Substitutions in a nanobody modelled against a bacterial PIN domain protein

The target was a bacterial PIN domain-containing protein, possibly represented here by a single domain. The site examined was a largely helical surface with both polar and nonpolar side chains.

Target sequence: MILVDTSIWSLAFRKKQKTNTDMHIITELSELILNGRVVVIGAIRQEILSGLRDELQFQKLKNKLSIFKDIEVITQDYECAAQFYNQCRRHGIQGSHIDFLICAIAVRHRLEVFTLDQDFKHYQSYIGDCLSIYEPKS

Starting nanobody (VHH) sequence: QVQLVESGGGLVQPGGSLRLSCVASGFDLDATYINWFRQAPGKEREFVAGVLTILDVTYYADSVKGRFTVSRDDAKNTVYLQMNSLKPEDTGVYYCKRFDLRRKIELWGQGTQVTVSS

This is the structural model for those sequences.
Amino acid sequence: MILVDTSIWSLAFRKKQKTNTDMHIITELSELILNGRVVVIGAIRQEILSGLRDELQFQKLKNKLSIFKDIEVITQDYECAAQFYNQCRRHGIQGSHIDFLICAIAVRHRLEVFTLDQDFKHYQSYIGDCLSIYEPKS
Amino acid sequence: QVQLVESGGGLVQPGGSLRLSCVASGFDLDATYINWFRQAPGKEREFVAGVLTILDVTYYADSVKGRFTVSRDDAKNTVYLQMNSLKPEDTGVYYCKRFDLRRKIELWGQGTQVTVSS
């Protein structure tokens, strides 16, 4: 199972013309969805939807995302995310609270994180091999 | 009551074109995906083409790439299959299928016959 972060969803839903590299990422995401391998969390859903000001666009995207069930987030995940935040910060690595919640969920559920954000490689350096990053096929 | 209804099939000469329609009732196309399948006499149903509506991404079997195009008309709640440069091997009954990823439920249309013959 693959936890897909906001950077991937933002690329996929962006109206701008996509490069060949962008289309490779979108094709990879499409295959993951069709094979039932994609999961999300509420924080990612919130982040995706909160970027939309138009109510009709909000409802359309909400409906599109309705095919995914959120992974339940528990107190342990928030505490783990805080530990990862402190661990990375001690080494000068800054990230959002959502980034470290994604890391905590991925570690607890043994998920790979699919992301365009290179900062996740920096997080992995200090969190360790328990954090897995999904590598798209060439 | 949810259903899919295919139409637009017929008899056409090799090299000709047809446009098939798949009209959805009882659900919104924005929250699903629609695939086209075909079945030749005595053979298994095979995937032809589809659209993943969440991403507006179309995808095609190798045998139809460059000849067939999937499109949508959201106002009519309809998915189209434009078939160009038709070959005798494209002959069969064409079905549209909806798969509900949350409920893992398949919904099939009744099919529409396409015959490519000189």

Residues were numbered sequentially along each chain, without an antibody numbering scheme. All structures and changes in binding were computed, and none was measured. Each candidate was built from and compared with the parent sequence, meaning the best design up to that point. The starting nanobody could not be placed on the target with confidence.

According to the model, p.Leu52Tyr in the binder's CDR2 loop probably lowered affinity. Neither the leucine nor the larger, aromatic tyrosine gave a reliable complex, so no contact could explain the difference. The parent sequence was kept.

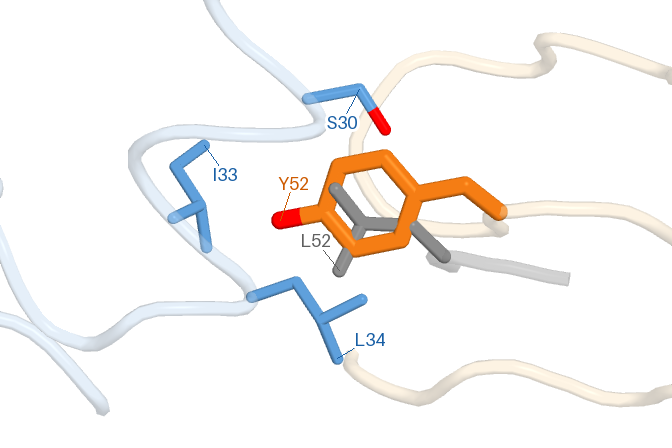
Binder p.Leu52Tyr near target Ser30, Ile33 and Leu34, with the old side chain gray, the new one orange and target residues blue. Only one of the repeated predictions is pictured each time, with dashes for its possible hydrogen bonds; a bond that most other predictions lack is treated as absent in the text.

For p.Leu52Asp, the predicted result was a large gain. A well-defined complex emerged, in which binder Asp52 formed a hydrogen bond with target Ser30. A short carboxylate is a good acceptor for a serine hydroxyl, which may explain why it suited this position better than leucine or tyrosine. This candidate became the parent sequence.

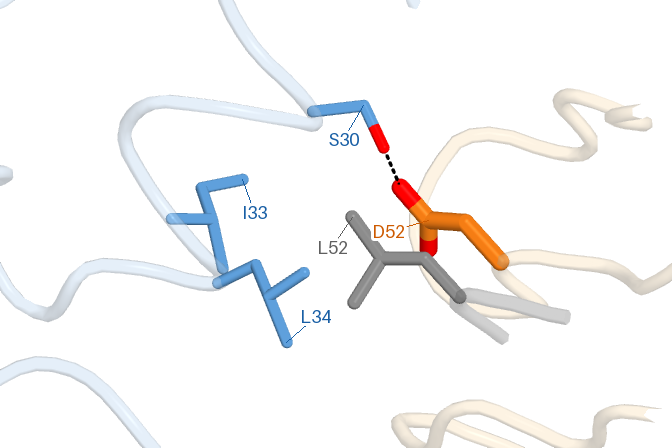
Binder p.Leu52Asp with target Ser30, Ile33 and Leu34.

With p.Ile54Asp, p.Tyr59Ile and p.Leu101Ala applied together, binding was predicted to be greatly reduced, and the complex became uncertain. In the parent sequence, binder Ile54 had rested on target Ile67 and made a backbone hydrogen bond to target Lys64. Binder Tyr59 had hydrogen-bonded to target Ser30, and Leu101 in the binder's CDR3 had lain against target Ile33. Adding a charge, removing a hydroxyl or shortening a nonpolar side chain could each have contributed. The set was discarded.

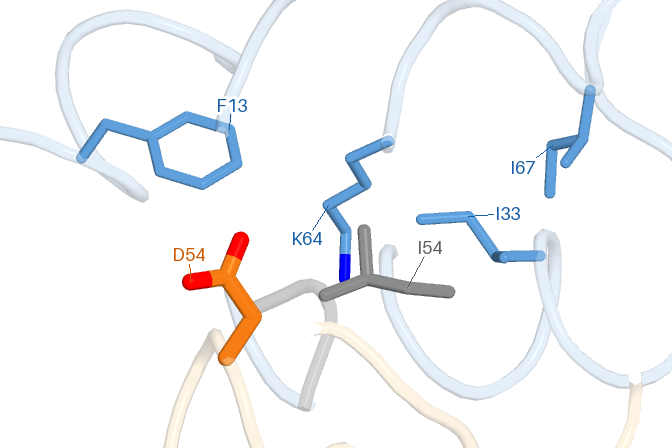
Binder p.Ile54Asp with target Phe13, Ile33, Lys64 and Ile67.

In the model, p.Ile54Leu left affinity about the same. Binder Leu54 kept the backbone bond and lay against target Ile33, Lys64 and Phe68 in place of Ile67. Binder Val57 and Leu101 gained contacts with target Thr27 and Ile67, respectively. However, binder Tyr33 and Leu55 both lost touch with target Ile33, and the Tyr33 bond to the target Leu34 backbone disappeared. These changes appeared to cancel, and the substitution was not retained.

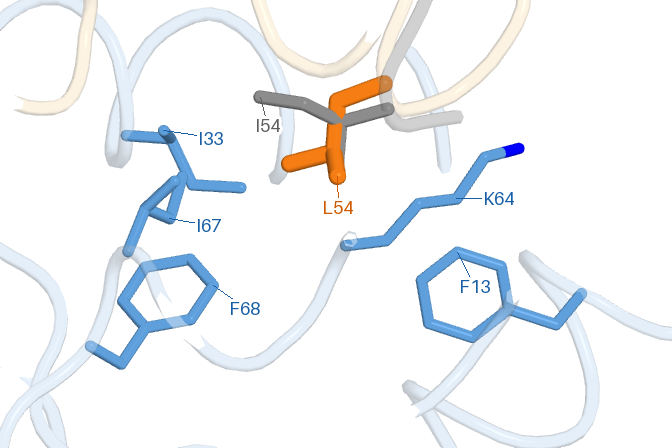
Binder p.Ile54Leu with target Phe13, Ile33, Lys64, Ile67 and Phe68.

The computed result for p.Asp52Gly was a large loss. Glycine has no side chain to accept the hydrogen bond from target Ser30, and the binder no longer had a dependable placement. This suggested that aspartate had supplied something beyond relief from leucine's bulk, and it was kept.

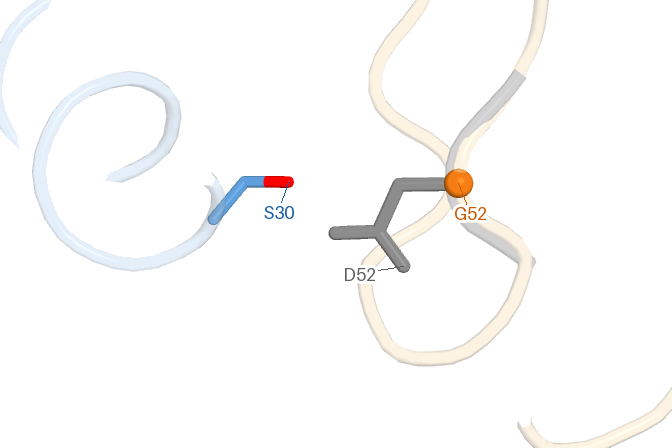
Binder p.Asp52Gly with target Ser30.

With p.Asp30Asn, p.Ile54Arg, p.Asp56Gly and p.Val57Lys, modelled binding was greatly reduced, and no reliable complex remained. Previously, Asp30 in the binder's CDR1 had hydrogen-bonded to target Asn63, while binder Asp56 had only grazed target Lys64. Binder Ile54 had rested on target Ile67, and binder Val57 on target Ile26 and Ser30. Long, charged side chains at those two packing positions were a plausible cause, although no substitution was isolated. None was carried forward.

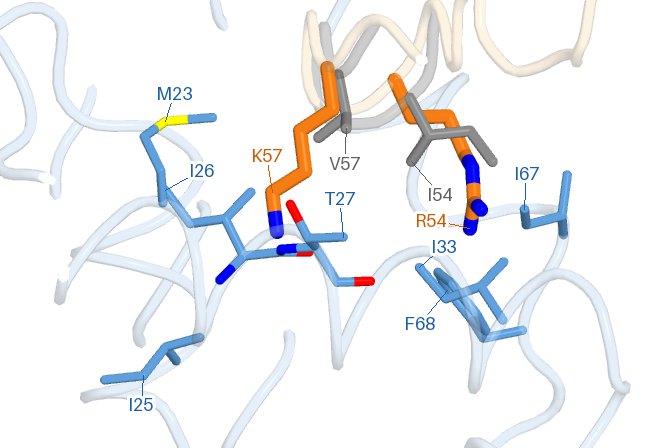
Binder p.Ile54Arg and p.Val57Lys laid onto the parent's pose, with target residues including Ile26, Thr27, Ile33, Ile67 and Phe68.

The model indicated that p.Ala31Asn in CDR1 probably did not alter affinity. The alanine had only brushed target Asn63, Lys64 and Ile67, whereas asparagine formed a hydrogen bond with the Asn63 backbone and leaned on Ile67. A close approach between the positive charges of binder Arg72 and target Lys64 also disappeared. The contacts did not explain the absence of a gain, and the parent sequence was unchanged.

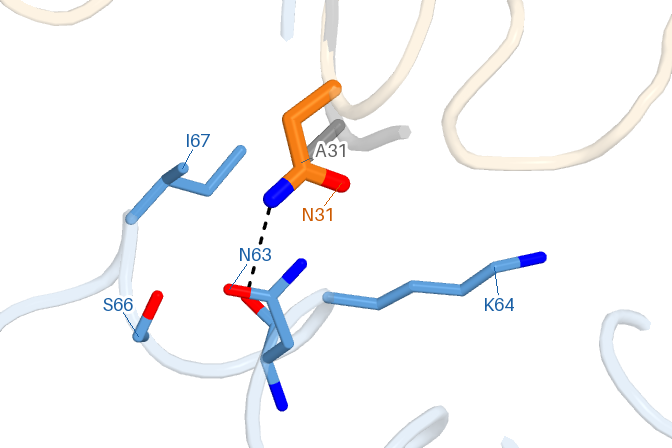
Binder p.Ala31Asn with target Asn63, Lys64, Ser66 and Ile67.

For p.Arg102His in CDR3, the prediction was a loss. The arginine had hydrogen-bonded to target Ser66 and lain against target Ile67, but histidine made no lasting contact. Binder Val57 also left target Ile26. The shorter, mostly uncharged histidine probably lacked the reach needed here, and arginine was kept.

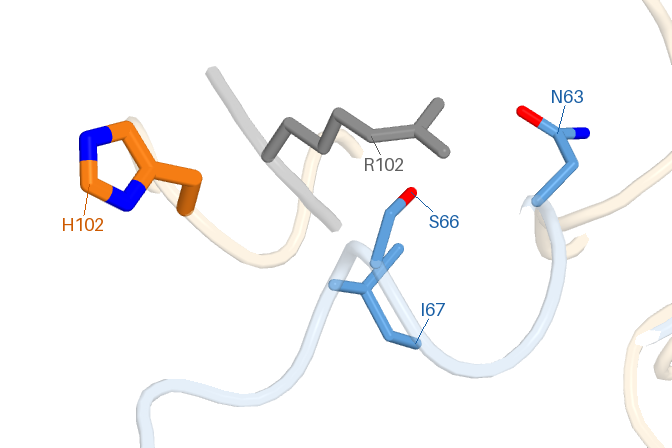
Binder p.Arg102His with target Asn63, Ser66 and Ile67.

With p.Ala31Glu, p.Tyr33Leu and p.Tyr59Leu applied, binding was expected to be reduced. Binder Glu31 found no stable partner. Binder Leu33 still touched target Leu34, but lost the tyrosine's contact with target Ile33 and its hydrogen bonds to target Ser30 and Leu34. Binder Leu59 rested on target Thr27 and Ser30 without the former hydrogen bond to Ser30. The missing hydroxyls may have outweighed new packing by binder Ile54 and Leu101, though the effects could not be separated. The candidate was dropped.

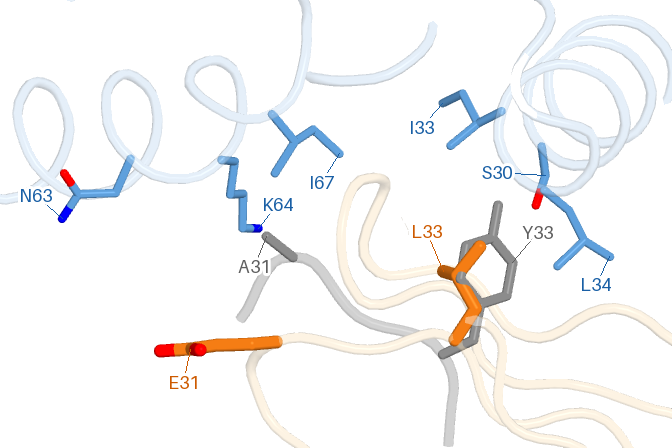
Binder p.Tyr33Leu and p.Ala31Glu with target Ser30, Ile33, Leu34, Asn63, Lys64 and Ile67.

In the model, p.Ala31Asn, p.Tyr33Arg and p.Thr58Leu together probably raised affinity. Binder Asn31 again engaged the target Asn63 backbone and Ile67, while binder position 58 made no persistent contact with either side chain. Binder Arg33 exchanged the tyrosine's contacts around target Ser30, Ile33 and Leu34 for a salt bridge with target Glu31. Since asparagine alone had been neutral, this charge pair was a plausible contributor, but it was not tested separately. All three substitutions entered the parent sequence.

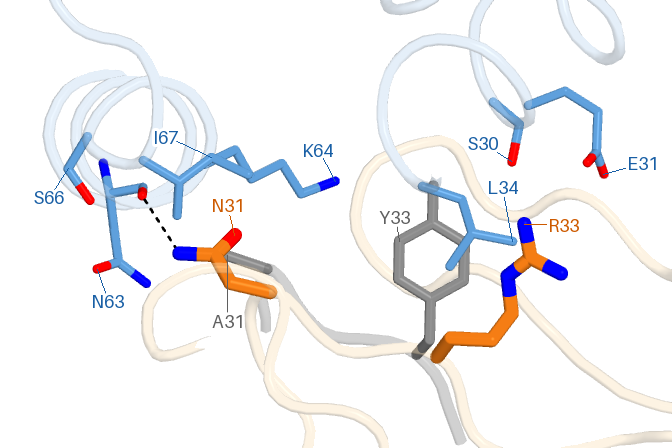
Binder p.Tyr33Arg and p.Ala31Asn with target Ser30, Glu31, Leu34, Asn63, Lys64, Ser66 and Ile67.

The predicted result for p.Leu101Arg was a large loss, with no trustworthy pose. The leucine had covered target Ile33 and Leu34, nonpolar side chains that presumably offered nothing to compensate a positive charge. Leucine was retained.

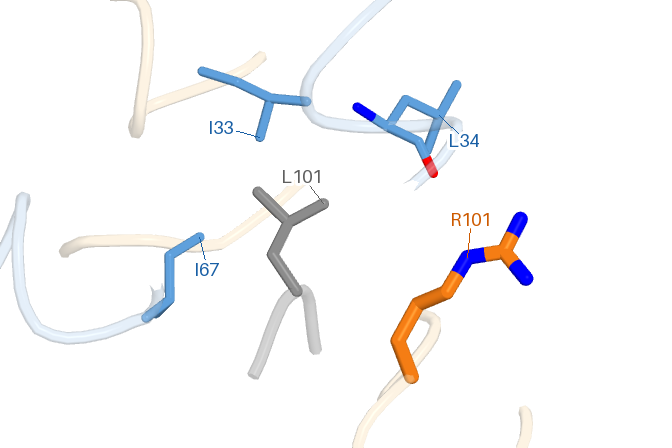
Binder p.Leu101Arg laid onto the parent's pose, with target Ile33, Leu34 and Ile67.

With p.Ile54Leu applied to the current parent sequence, modelled binding was enhanced. Binder Leu54 preserved the contact with target Ile67 and the backbone bond to target Lys64, and added packing against target Phe13, Lys64 and Phe68. Unlike the earlier attempt, it cost no contacts elsewhere. Leucine branches farther from the backbone than isoleucine, which may have suited this nonpolar patch once the surrounding binder residues had changed. It was carried forward.

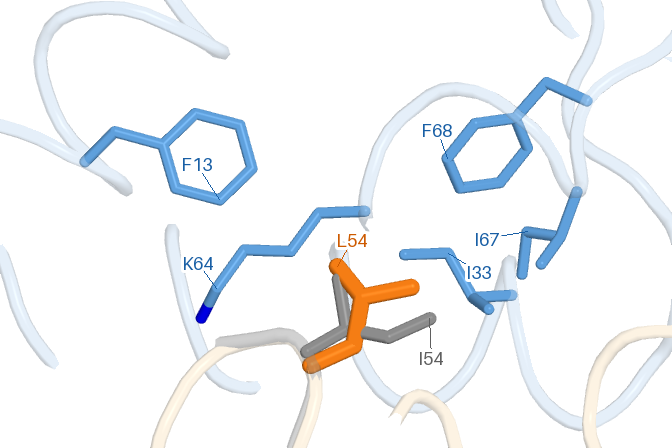
Binder p.Ile54Leu with target Phe13, Ile33, Lys64, Ile67 and Phe68.

According to the model, p.Leu55Ser in CDR2 lowered affinity sharply. The leucine had nestled among target Phe13, Ile26, Leu29, Ser30 and Ile33, and without it the binder could not be placed reliably. A small, polar serine presumably left this largely hydrophobic surface unfilled. The substitution was rejected.

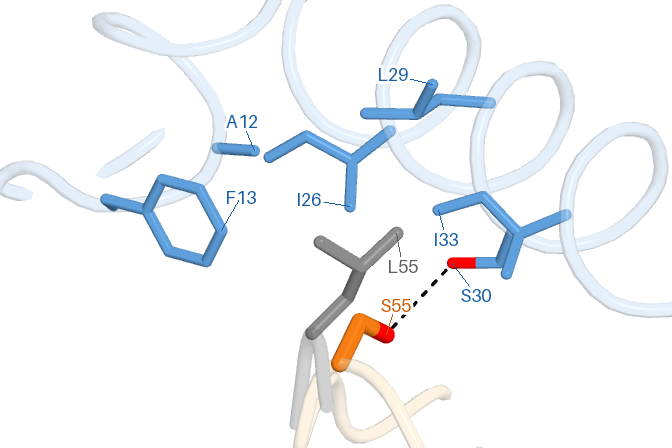
Binder p.Leu55Ser with target Ala12, Phe13, Ile26, Leu29, Ser30 and Ile33.

For p.Thr32Ser, p.Phe99Tyr, p.Arg102Lys and p.Arg103Thr together, the computed result was a gain. Binder positions 32 and 103 had no sustained target contact before or after, and binder Tyr99 rested on target Leu34 as phenylalanine had. Binder Lys102 stayed against target Ile67 but gave up arginine's contacts with target Ser66, suggesting that those hydrogen bonds were dispensable. Elsewhere, binder Val57 gained packing against target Ile26, Thr27 and Ser30. The substituted residues' own contacts did not explain the improvement, and all four were adopted together.

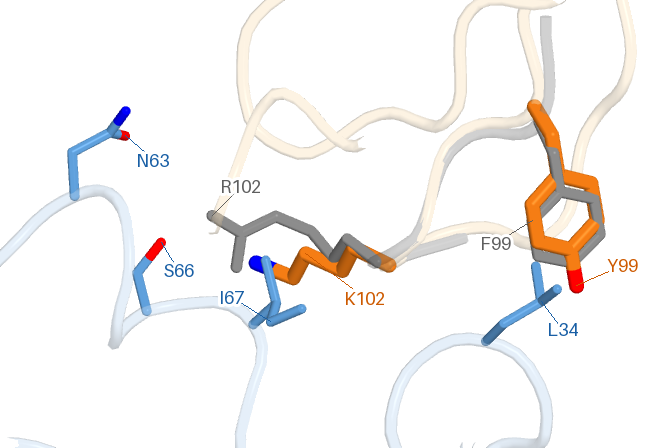
Binder p.Arg102Lys and p.Phe99Tyr with target Leu34, Asn63, Ser66 and Ile67.

With p.Asn31Asp applied, predicted binding was greatly reduced. Binder Asp31 still touched target Ile67 but lost the hydrogen bond to the target Asn63 backbone. The salt bridge between binder Asp56 and target Lys64 also disappeared. Binder Leu54 shifted from target Phe13 to Ile33, and binder Leu101 gained contact with target Ile67. Because alanine had earlier matched asparagine without the backbone bond, the added negative charge was a likelier cause than that bond's absence alone. Asparagine was kept.

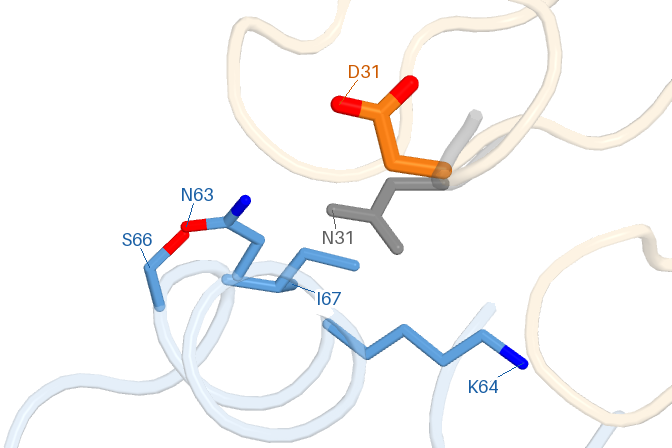
Binder p.Asn31Asp with target Asn63, Lys64, Ser66 and Ile67.

In the model, p.Thr53Val, p.Leu54Arg, p.Tyr59Phe and p.Tyr99Phe together lowered affinity greatly and left the pose unresolved. Binder Thr53 had made only glancing contact with target Lys64, and the change at binder position 99 restored an earlier partner for target Leu34. The arginine, however, put a charge where binder Leu54 had met target Phe13, Ile67 and Phe68. Binder Phe59 also lacked the hydroxyl that had bonded to target Ser30 and Glu31. Either could have been costly, and the set was discarded.

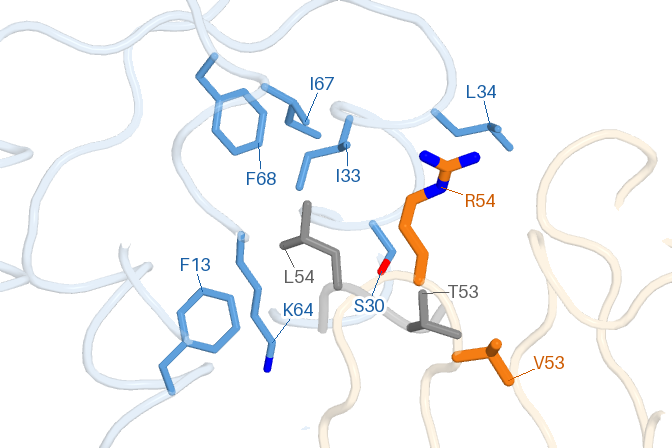
Binder p.Leu54Arg and p.Thr53Val with target Phe13, Ser30, Ile33, Leu34, Lys64, Ile67 and Phe68.

The prediction for p.Leu54Phe, p.Leu55Met and p.Asp56Tyr was a large loss. Binder Phe54 kept leucine's contacts and also reached target Trp9 and Ile33. Binder Met55 gained target Ala12 but lost Phe13 and Ile33, and binder Tyr56 had no steady partner in place of the salt bridge to target Lys64. Binder Arg33 lost a hydrogen bond to target Ser30, and binder Val57 left target Ile26. The broader packing at position 54 apparently did not offset these losses, though no single substitution could be blamed. The parent sequence was kept.

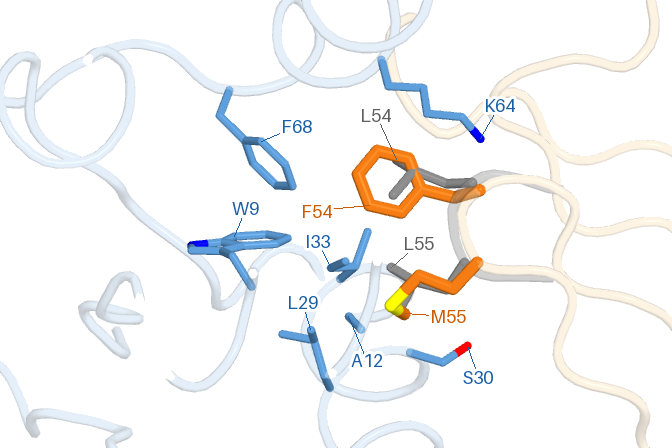
Binder p.Leu54Phe and p.Leu55Met with target Trp9, Ala12, Leu29, Ser30, Ile33, Lys64 and Phe68.

The best design overall carried p.Ala31Asn, p.Thr32Ser, p.Tyr33Arg, p.Leu52Asp, p.Ile54Leu, p.Thr58Leu, p.Phe99Tyr, p.Arg102Lys and p.Arg103Thr. It was predicted to bind far better than the starting nanobody, and its interface was modelled with confidence.

Final nanobody sequence: QVQLVESGGGLVQPGGSLRLSCVASGFDLDNSRINWFRQAPGKEREFVAGVDTLLDVLYYADSVKGRFTVSRDDAKNTVYLQMNSLKPEDTGVYYCKRYDLKTKIELWGQGTQVTVSS

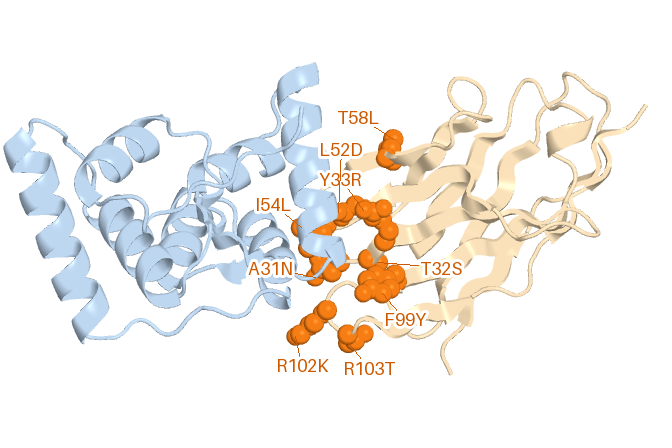
The whole final complex, with the target pale blue, the binder pale orange and side chains that differ from the start shown as orange spheres.

Overall, the predictions favored a hydrophobic core built mainly from CDR2. Binder Leu54 and Leu55 covered the target surface formed by Phe13, Ile26, Leu29, Ile33, Ile67 and Phe68, with binder Val57 alongside on target Ile26 and Thr27. From CDR3, nonpolar Leu101 covered target Ile33 and Leu34, aromatic Tyr99 rested on target Leu34, and a long, basic side chain at position 102 reached target Ile67.

Around this core, the predictions favored matched polar groups. Aspartate at binder position 52, paired with target Ser30, had the clearest support from single substitutions. Binder Arg33 and Tyr59 both engaged target Ser30 and Glu31, and binder Asp56 paired with target Lys64, although these three were changed only in combinations. Binder position 31 suited an uncharged residue, with asparagine able to bond to the target Asn63 backbone.

The single substitutions that the predictions argued against were tyrosine or glycine at binder position 52, serine at 55, arginine at 101, histidine at 102 and aspartate at 31. Evidence from combined substitutions, which was less certain, also weighed against a charge at binder position 54 and against removing the hydroxyl of binder Tyr59.